Fitting a nanobody to an Anaeromyxobacter glyoxalase-family protein

The surface in question is a patch of beta strands, rich in hydrophobic side chains and bordered by more polar loops. It belongs to a glyoxalase/bleomycin resistance protein/dioxygenase from Anaeromyxobacter, and the binder covering it is a 116-residue nanobody. Every structure and outcome here is a computed prediction, with no experiment behind it.

Target sequence: MLGNRHFTAMLPVTDVARARKFYEEKLGLHATRTLDNGDVLFQGDGGEFALYPREAPPKSDHTAMSWEVPDVRAEVKDLRARGVQFEEYPQLKTKEGVAEVGNETCAWFKDPDGNILCIHHHA

Starting nanobody: QVQLQESGGGLVQAGGSLRLSCAASGNIFSTNLVGWYRQAPGKEREFVAGIKLGDTLYADSVKGRFTISRDNAKNTVYLQMNSLKPEDTAVYYCAALRIVSMEYYWGQGTQVTVSS

Modelled complex:
């Protein structure tokens, strides 16, 4: 049963070394493995993903990955200090990158390849 | 599956009014931001108005003229458009946006034409 097996989410990037620097230096993640084929694995609390090379930028216009955090505004402040630029969405009334919509607080940003990433808190 | 059906478009003279309706299937209003977008010929689709759990938002170009509302019993969202101008001429789309995932679900669109 796959329910008892370790799984890894696959995240496409056009330049693995550039993407690794973003995830390590801007987001504070730590690569746990580099595979012989060049994929770079990251392990977080309860999750794992791999950066893998793709020749073309990702075409998705939806969120590729998200983190639930206890205080979105505190995380936004820390990430902005590290040079992360947050997206502004008029349809969500973002203020300095942060949207409050119902019982969700959310903020979005992109990695260097345009993968959309989200931090959020569900009250 | 989410399905959205617009109605209420048509031809109206400048200064007039129209009310658009968007009937939705499922529990769309509890999990999504529902709103209206419009696309004029040769232009990109732009946000007009949105509503989630009573919170409303309007594009600057329509503030004070358009009102978004919903009827939970009918699972329907409305756009009341007053003081219409020729630049409001567009195909109007109802859309639902899932928060966090940023996934959009679109209706078919309804034509609004404002004559001078």
């Amino acid at each position: 049963m796959l329910g008892n097996r370790h799984f890894t989410a696959m995240l496409p990037v056009t330049d693995v070394a550039r993407a690794r620097k973003f995830y390590e230096e801007k987001l504070g993640l730590h690569a746990t493995r580099t595979l012989d084929n060049g994929d770079v694995l990251f392990q977080g609390d309860g999750g794992e993903f791999a950066l893998y090379p793709r020749e073309a930028p990702p075409k998705s216009d939806h969120t590729a990955m998200s983190w639930e955090v206890p205080d979105v505004r505190a995380e936004v402040k820390d990430l902005r200090a590290r040079g992360v630029q947050f997206e502004e969405y008029p349809q969500l009334k973002t203020k300095e990158g942060v949207a409050e919509v119902g019982n969700e607080t959310c903020a979005w940003f992109k990695d260097p390849d345009g993968n959309i990433l989200c931090i959020h808190h569900h009250a | 599956q989410v399905q959205l059906q617009e109605s209420g478009g048509g031809l109206v003279q400048a200064g007039g009014s129209l009310r658009l309706s968007c009937a939705a299937s499922g529990n769309i209003f509890s999990t999504n931001l529902v709103g209206w977008y419009r696309q004029a010929p040769g232009k990109e689709r732009e946000f007009v108005a949105g509503i989630k759990l009573g919170d409303t938002l309007y594009a600057d170009s329509v503030k004070g003229r358009f009102t978004i509302s919903r009827d939970n019993a009918k699972n329907t969202v409305y756009l009341q458009m007053n003081s219409l101008k020729p630049e409001d001429t567009a195909v109007y789309y109802c859309a639902a946006l899932r928060i966090v995932s940023m996934e959009y679900y679109w209706g078919q669109g309804t034509q609004v034409t404002v004559s001078s």

Residues are numbered sequentially along each chain, not by an antibody scheme. At the outset, the nanobody's CDR3 loop reaches target Thr63, Trp108 and His120, while CDR2 meets target Leu92, Lys93 and Val101. Each mutant is made from, and compared with, the best design so far, called the working design.

Mutant 1. The G54D substitution is predicted to be about neutral for affinity. Neither glycine nor aspartate makes lasting contact with the target from this CDR2 position, so the new charge has no evident partner. Gly54 stays.

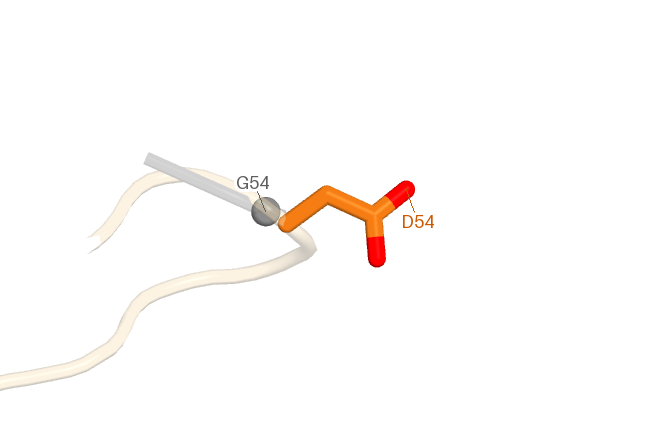
G54D, with no target residue near enough to draw; close-ups show the old side chain in gray, the new in orange and target residues in blue. Here and below, any dashes link polar atoms that lie close in one sampled model; the description keeps to bonds found in a majority of the models.

Mutant 2. V100Y makes for a far worse binder in the model. Val100, in CDR3, rests against target His120 and hydrogen-bonds through its backbone to target Thr63 and Trp108. With tyrosine, no reliable binding arrangement emerges. The rigid ring may fit poorly where valine sits, and the change is dropped.

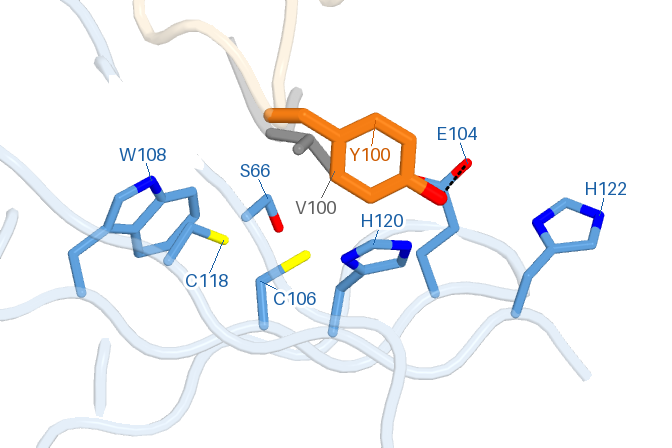
V100Y among target residues including Cys106, Trp108, Cys118 and His120.

Mutant 3. L97F weakens the predicted interaction. In CDR3, Leu97 only grazes target Gln91 and Leu92, whereas phenylalanine leans on Leu92. Binder Ile99 gains target Cys106, but binder Met102 loses Leu92. The ring may simply displace a useful neighbor, so Leu97 remains.

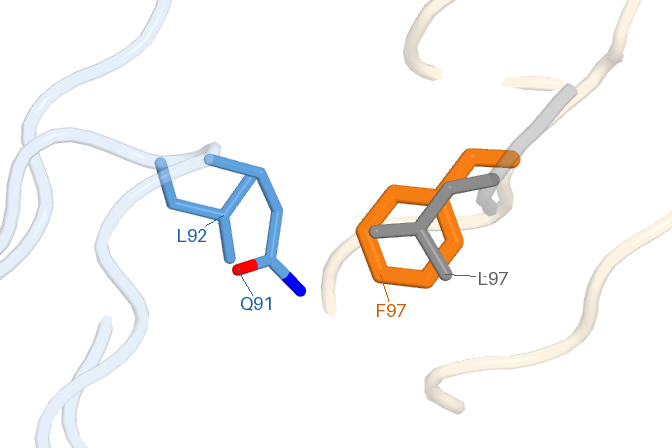
L97F beside target Gln91 and Leu92.

Mutant 4. With S101P introduced, predicted affinity falls sharply. The main chain of Ser101, in CDR3, hydrogen-bonds to target Thr63, including to its backbone. Proline has no amide hydrogen to donate and restricts the chain's shape, which probably explains why the complex can no longer be modelled with confidence. Serine is retained.

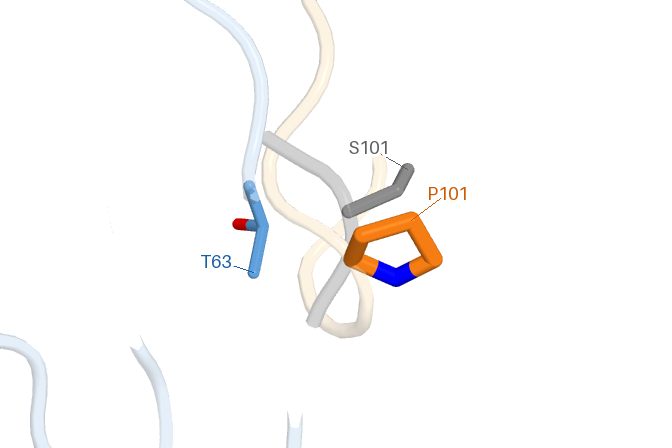
S101P next to target Thr63.

Mutant 5. The V34M substitution has little effect on computed affinity. This CDR1 residue has no consistent hold on the target as valine, and the longer methionine finds none either. The working design is unchanged.

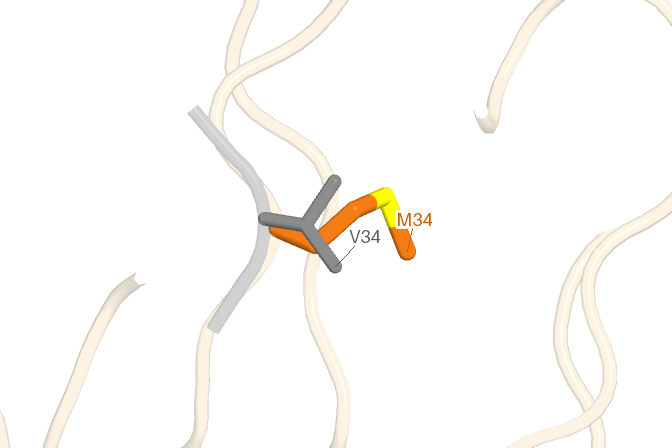
V34M, with no target residue close enough to show.

Mutant 6. Against the target, D55T makes for a better predicted binder. Asp55, in CDR2, just brushes target Gly102. Threonine hydrogen-bonds to that glycine's backbone and nestles against target Val101, while binder Ile99 picks up target Cys106. A hydroxyl paired with a methyl group seems well suited to exposed backbone beside a greasy side chain. D55T joins the working design.

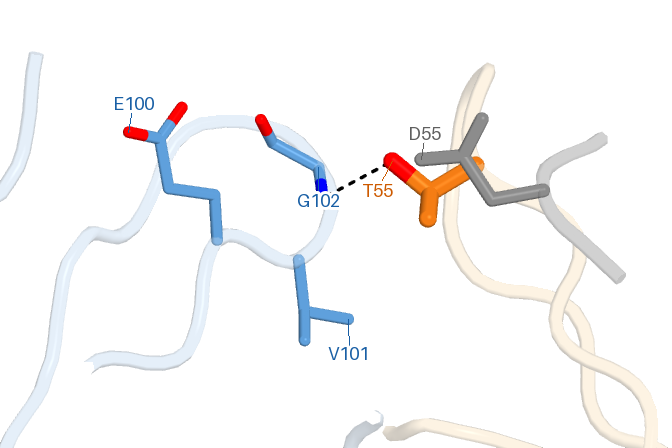
D55T with target Glu100, Val101 and Gly102.

Mutant 7. S101L leaves the predicted interaction essentially alone. Leucine preserves the main-chain bonding to target Thr63, suggesting that this CDR3 position works through its backbone. Nearby, binder Val100 gains target Cys118 and binder Ile99 loses target Cys106. Ser101 stays.

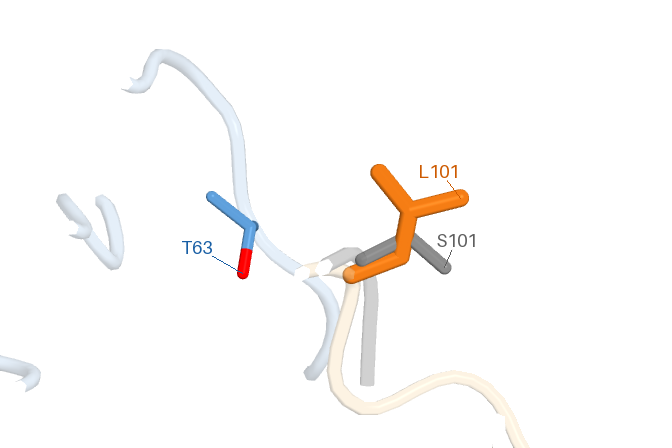
S101L next to target Thr63.

Mutant 8. With L53I introduced, modelled affinity drops. Leu53, in CDR2, lies against target Gly102, but isoleucine has no lasting target contact, and binder Ile99 also slips off target Cys106. Branching closer to the backbone may deny isoleucine the same reach, and the change is set aside.

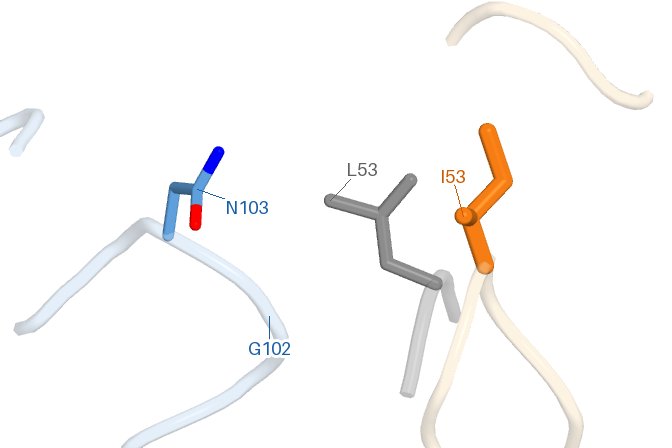
L53I near target Gly102 and Asn103.

Mutant 9. The L57K substitution greatly reduces predicted affinity. Leu57, in CDR2, sits against target Leu92 and Lys93, and the lysine version yields no trustworthy complex. A plausible cause is the loss of a hydrophobic contact combined with a positive charge placed beside the target's own lysine. Leu57 is kept.

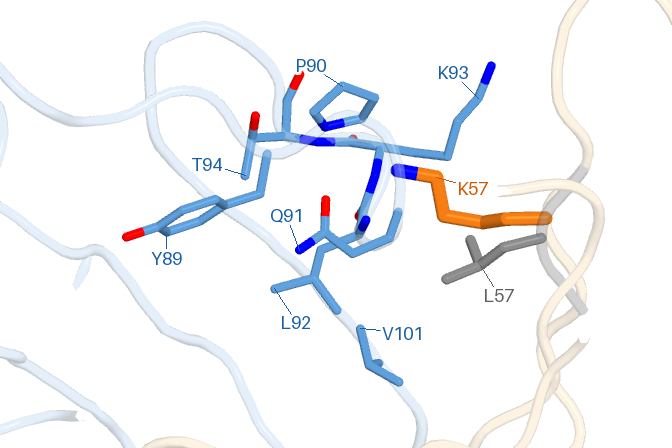
L57K laid onto the earlier design's pose, with target residues including Gln91, Leu92, Lys93 and Val101.

Mutant 10. S101P, now on the design carrying Thr55, again makes for a far worse computed binder. The model cannot settle on a placement, presumably because proline still disrupts the backbone pairing with target Thr63. It is discarded.

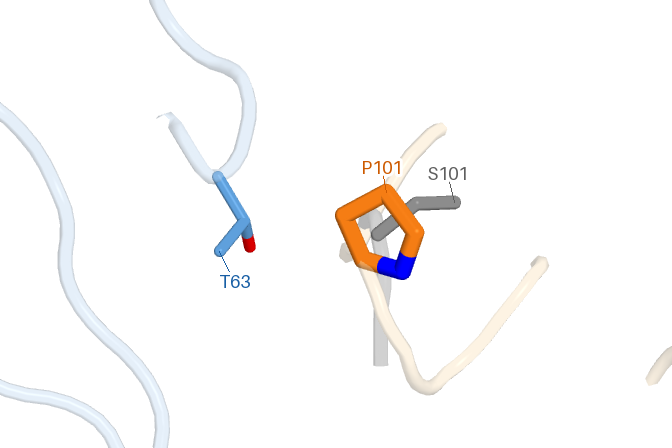
S101P and target Thr63.

Mutant 11. V100W weakens the modelled interaction. Tryptophan keeps the backbone bond to target Thr63, contacts target Ser66, Cys118 and His120, and hydrogen-bonds to Ser66 and His120. However, valine's backbone bond to target Trp108 disappears, and binder Ile99 trades target Cys106 for Leu92. Aromatic rings here may push CDR3 out of position, though size alone cannot explain why the smaller tyrosine fares worse. Val100 remains.

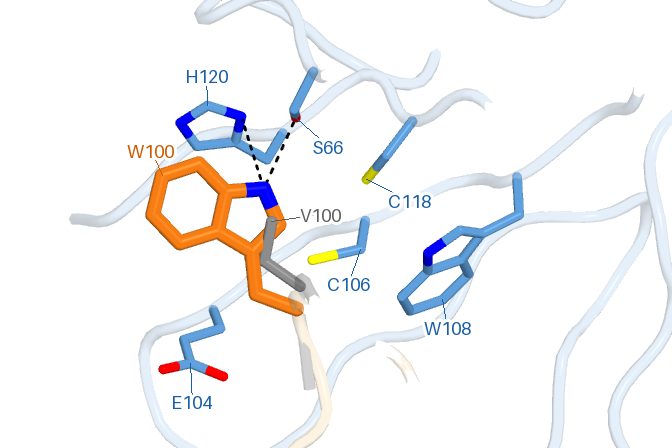
V100W among target residues including Ser66, Trp108, Cys118 and His120.

Mutant 12. With I99L introduced, predicted affinity rises. In the working design, Ile99 of CDR3 contacts target Cys106 and Trp108. Leucine gives up Cys106 but spans target Leu92, Val101, Glu104 and Trp108, and adds a backbone hydrogen bond to Trp108. Binder Val100 also reaches target Cys118. Since the two side chains are equal in size, shape is the likely advantage. I99L is carried forward.

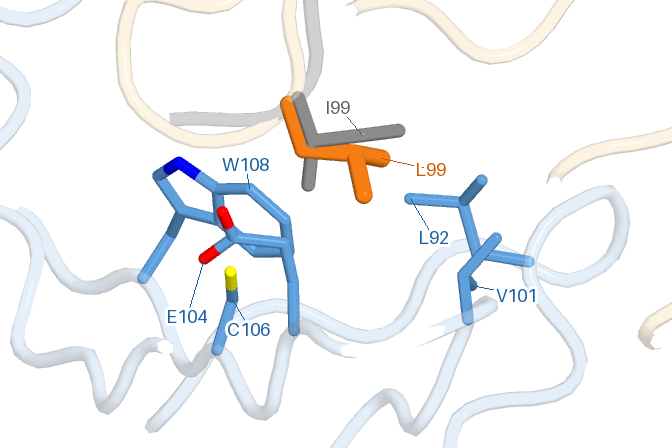
I99L with target Leu92, Val101, Glu104, Cys106 and Trp108.

Mutant 13. The V100I substitution is roughly neutral for predicted affinity. Isoleucine reproduces valine's backbone bonds to target Thr63 and Trp108 and its fit against Cys118 and His120, so a compact, branched side chain appears sufficient. Elsewhere, binder Lys52 loses a hydrogen bond to target Asn103 and binder Leu57 loses target Leu92. Valine stays.

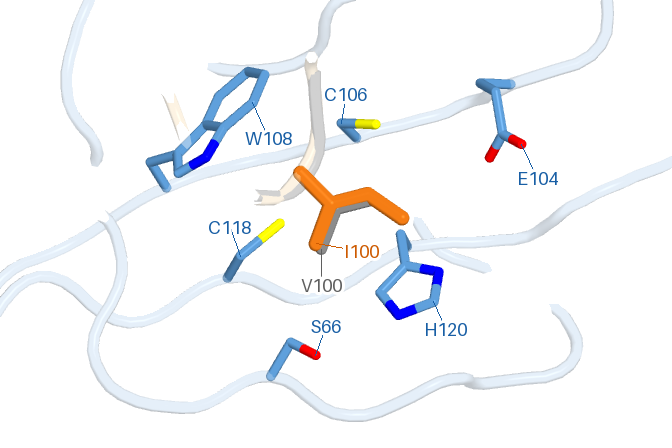
V100I among target residues including Trp108, Cys118 and His120.

Mutant 14. E103I makes for a largely unchanged binder in the model. Glu103, in CDR3, both touches and hydrogen-bonds to target His62. Isoleucine keeps only the touch, while binder Leu33 gains target Val101. The hydrogen bond seems dispensable, but the change is not adopted.

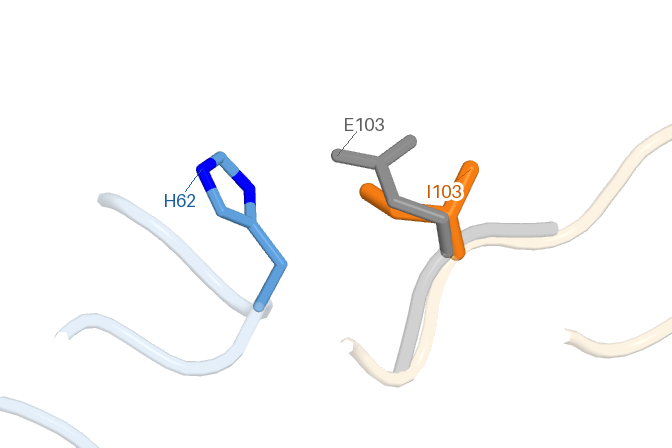
E103I beside target His62.

Mutant 15. L33Y strengthens the predicted interaction. Leu33, in CDR1, only skims target Leu92 and Val101. Tyrosine settles against both and against target Gln91, and hydrogen-bonds to the Gln91 backbone. Framework Tyr37 of the binder also meets Gln91, although binder Leu99 no longer leans on target Trp108. The ring appears to fill a gap while its hydroxyl finds a partner, and L33Y enters the working design.

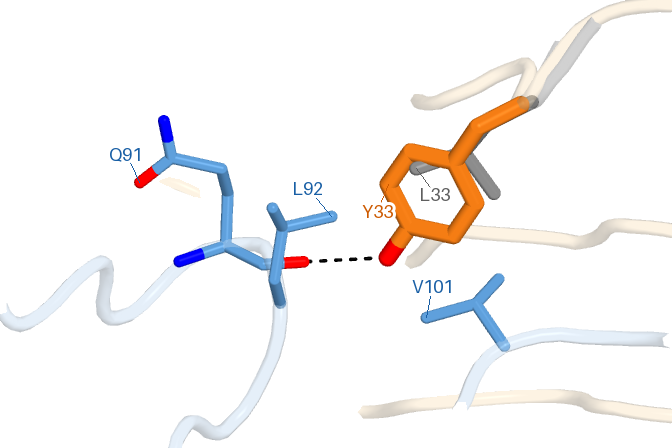
L33Y with target Gln91, Leu92 and Val101.

Mutant 16. With Y33F introduced, computed affinity falls. Phenylalanine still covers target Leu92 and Val101 but loses both the hydrogen bond and the side-chain contact with target Gln91. Only the hydroxyl differs, so it looks like a real part of tyrosine's advantage. Tyr33 is kept.

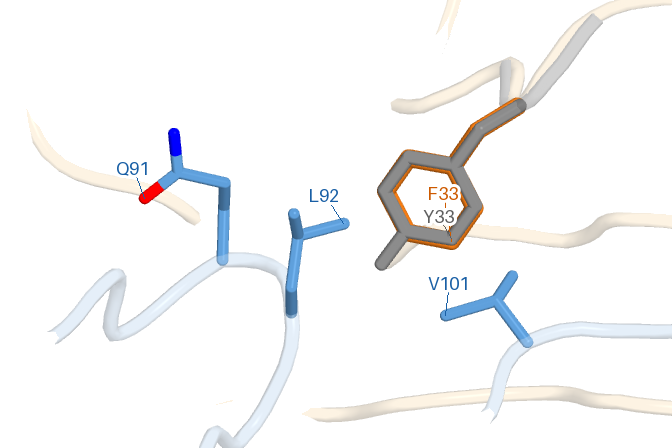
Y33F with target Gln91, Leu92 and Val101.

Mutant 17. The L53P substitution sharply reduces modelled affinity. Leu53 now lies against target Gly102 and Asn103, whereas proline hardly reaches Gly102. Binder Tyr33 and Lys52 lose their hydrogen bonds to target Gln91 and Asn103, and binder Thr55 comes off target Val101, though binder Met102 gains target Leu92. Like isoleucine, proline seems to lack leucine's reach, and it may also distort CDR2. Leucine stays.

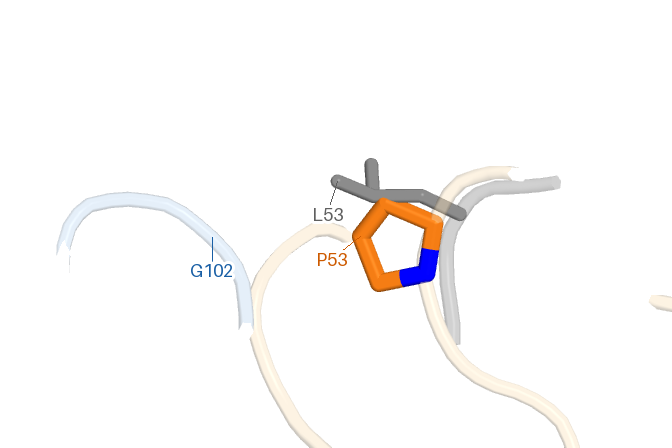
L53P near target Gly102, with the old binder laid onto the new pose.

Mutant 18. S101A makes for much the same predicted binder. Alanine, like leucine, maintains the main-chain bonding to target Thr63, so serine's hydroxyl appears unnecessary. The working design keeps Ser101.

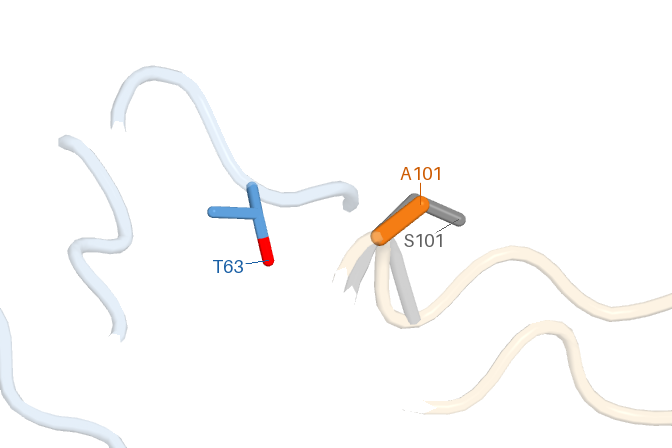
S101A next to target Thr63.

Mutant 19. Y104F greatly weakens the computed interaction. Tyr104, in CDR3, hydrogen-bonds to target Gln91. Phenylalanine makes only glancing contact, and binder Tyr33 stops resting against Gln91 too. The hydroxyl probably helps hold that glutamine among the binder's aromatic rings. The change is rejected.

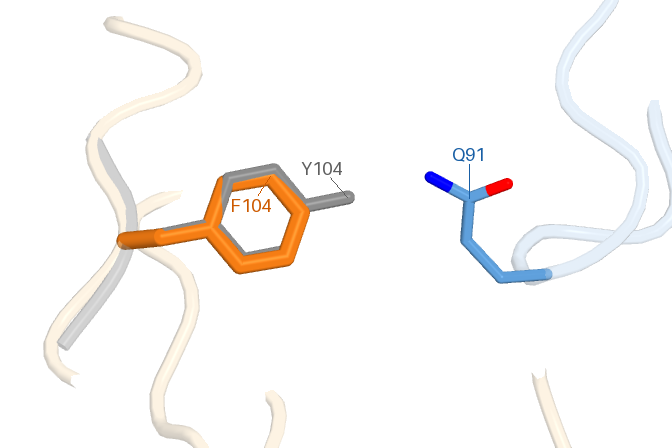
Y104F beside target Gln91.

The best design overall is L33Y/D55T/I99L, predicted to bind far better than the starting nanobody and with a confidently modelled interface.

Final sequence: QVQLQESGGGLVQAGGSLRLSCAASGNIFSTNYVGWYRQAPGKEREFVAGIKLGTTLYADSVKGRFTISRDNAKNTVYLQMNSLKPEDTAVYYCAALRLVSMEYYWGQGTQVTVSS

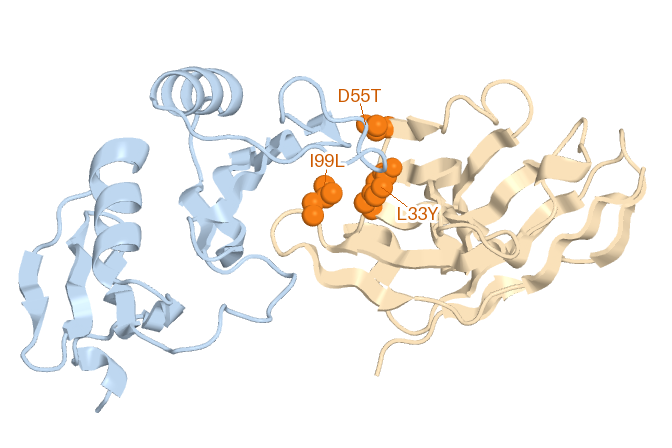
The final complex, with the target in pale blue, the binder in pale orange and side chains that differ from the start as orange spheres.

So what does this target want? Around target Gln91, the predictions favor tyrosines at binder positions 33 and 104, each with its hydroxyl intact. Over the hydrophobic patch at target Leu92 and Val101, they favor leucine at 99 and 57. Along the target's Gly102 loop, they favor leucine at 53 and a small, uncharged hydrogen-bonding threonine at 55. In the final model, binder Asp60 also forms a salt bridge with target Lys93 and Met102 meets target Tyr89 and Trp108, though neither binder position is tested.

The CDR3 backbone should stay free to bond with target Thr63 and Trp108. That points to valine or isoleucine at binder position 100, while serine, alanine and leucine all serve at 101. Positions 34, 54 and 103 tolerate the changes tried. The predictions argue against proline at 53 or 101, isoleucine at 53, lysine at 57, phenylalanine at 97 and large aromatics at 100, even when a bigger side chain brings new contacts.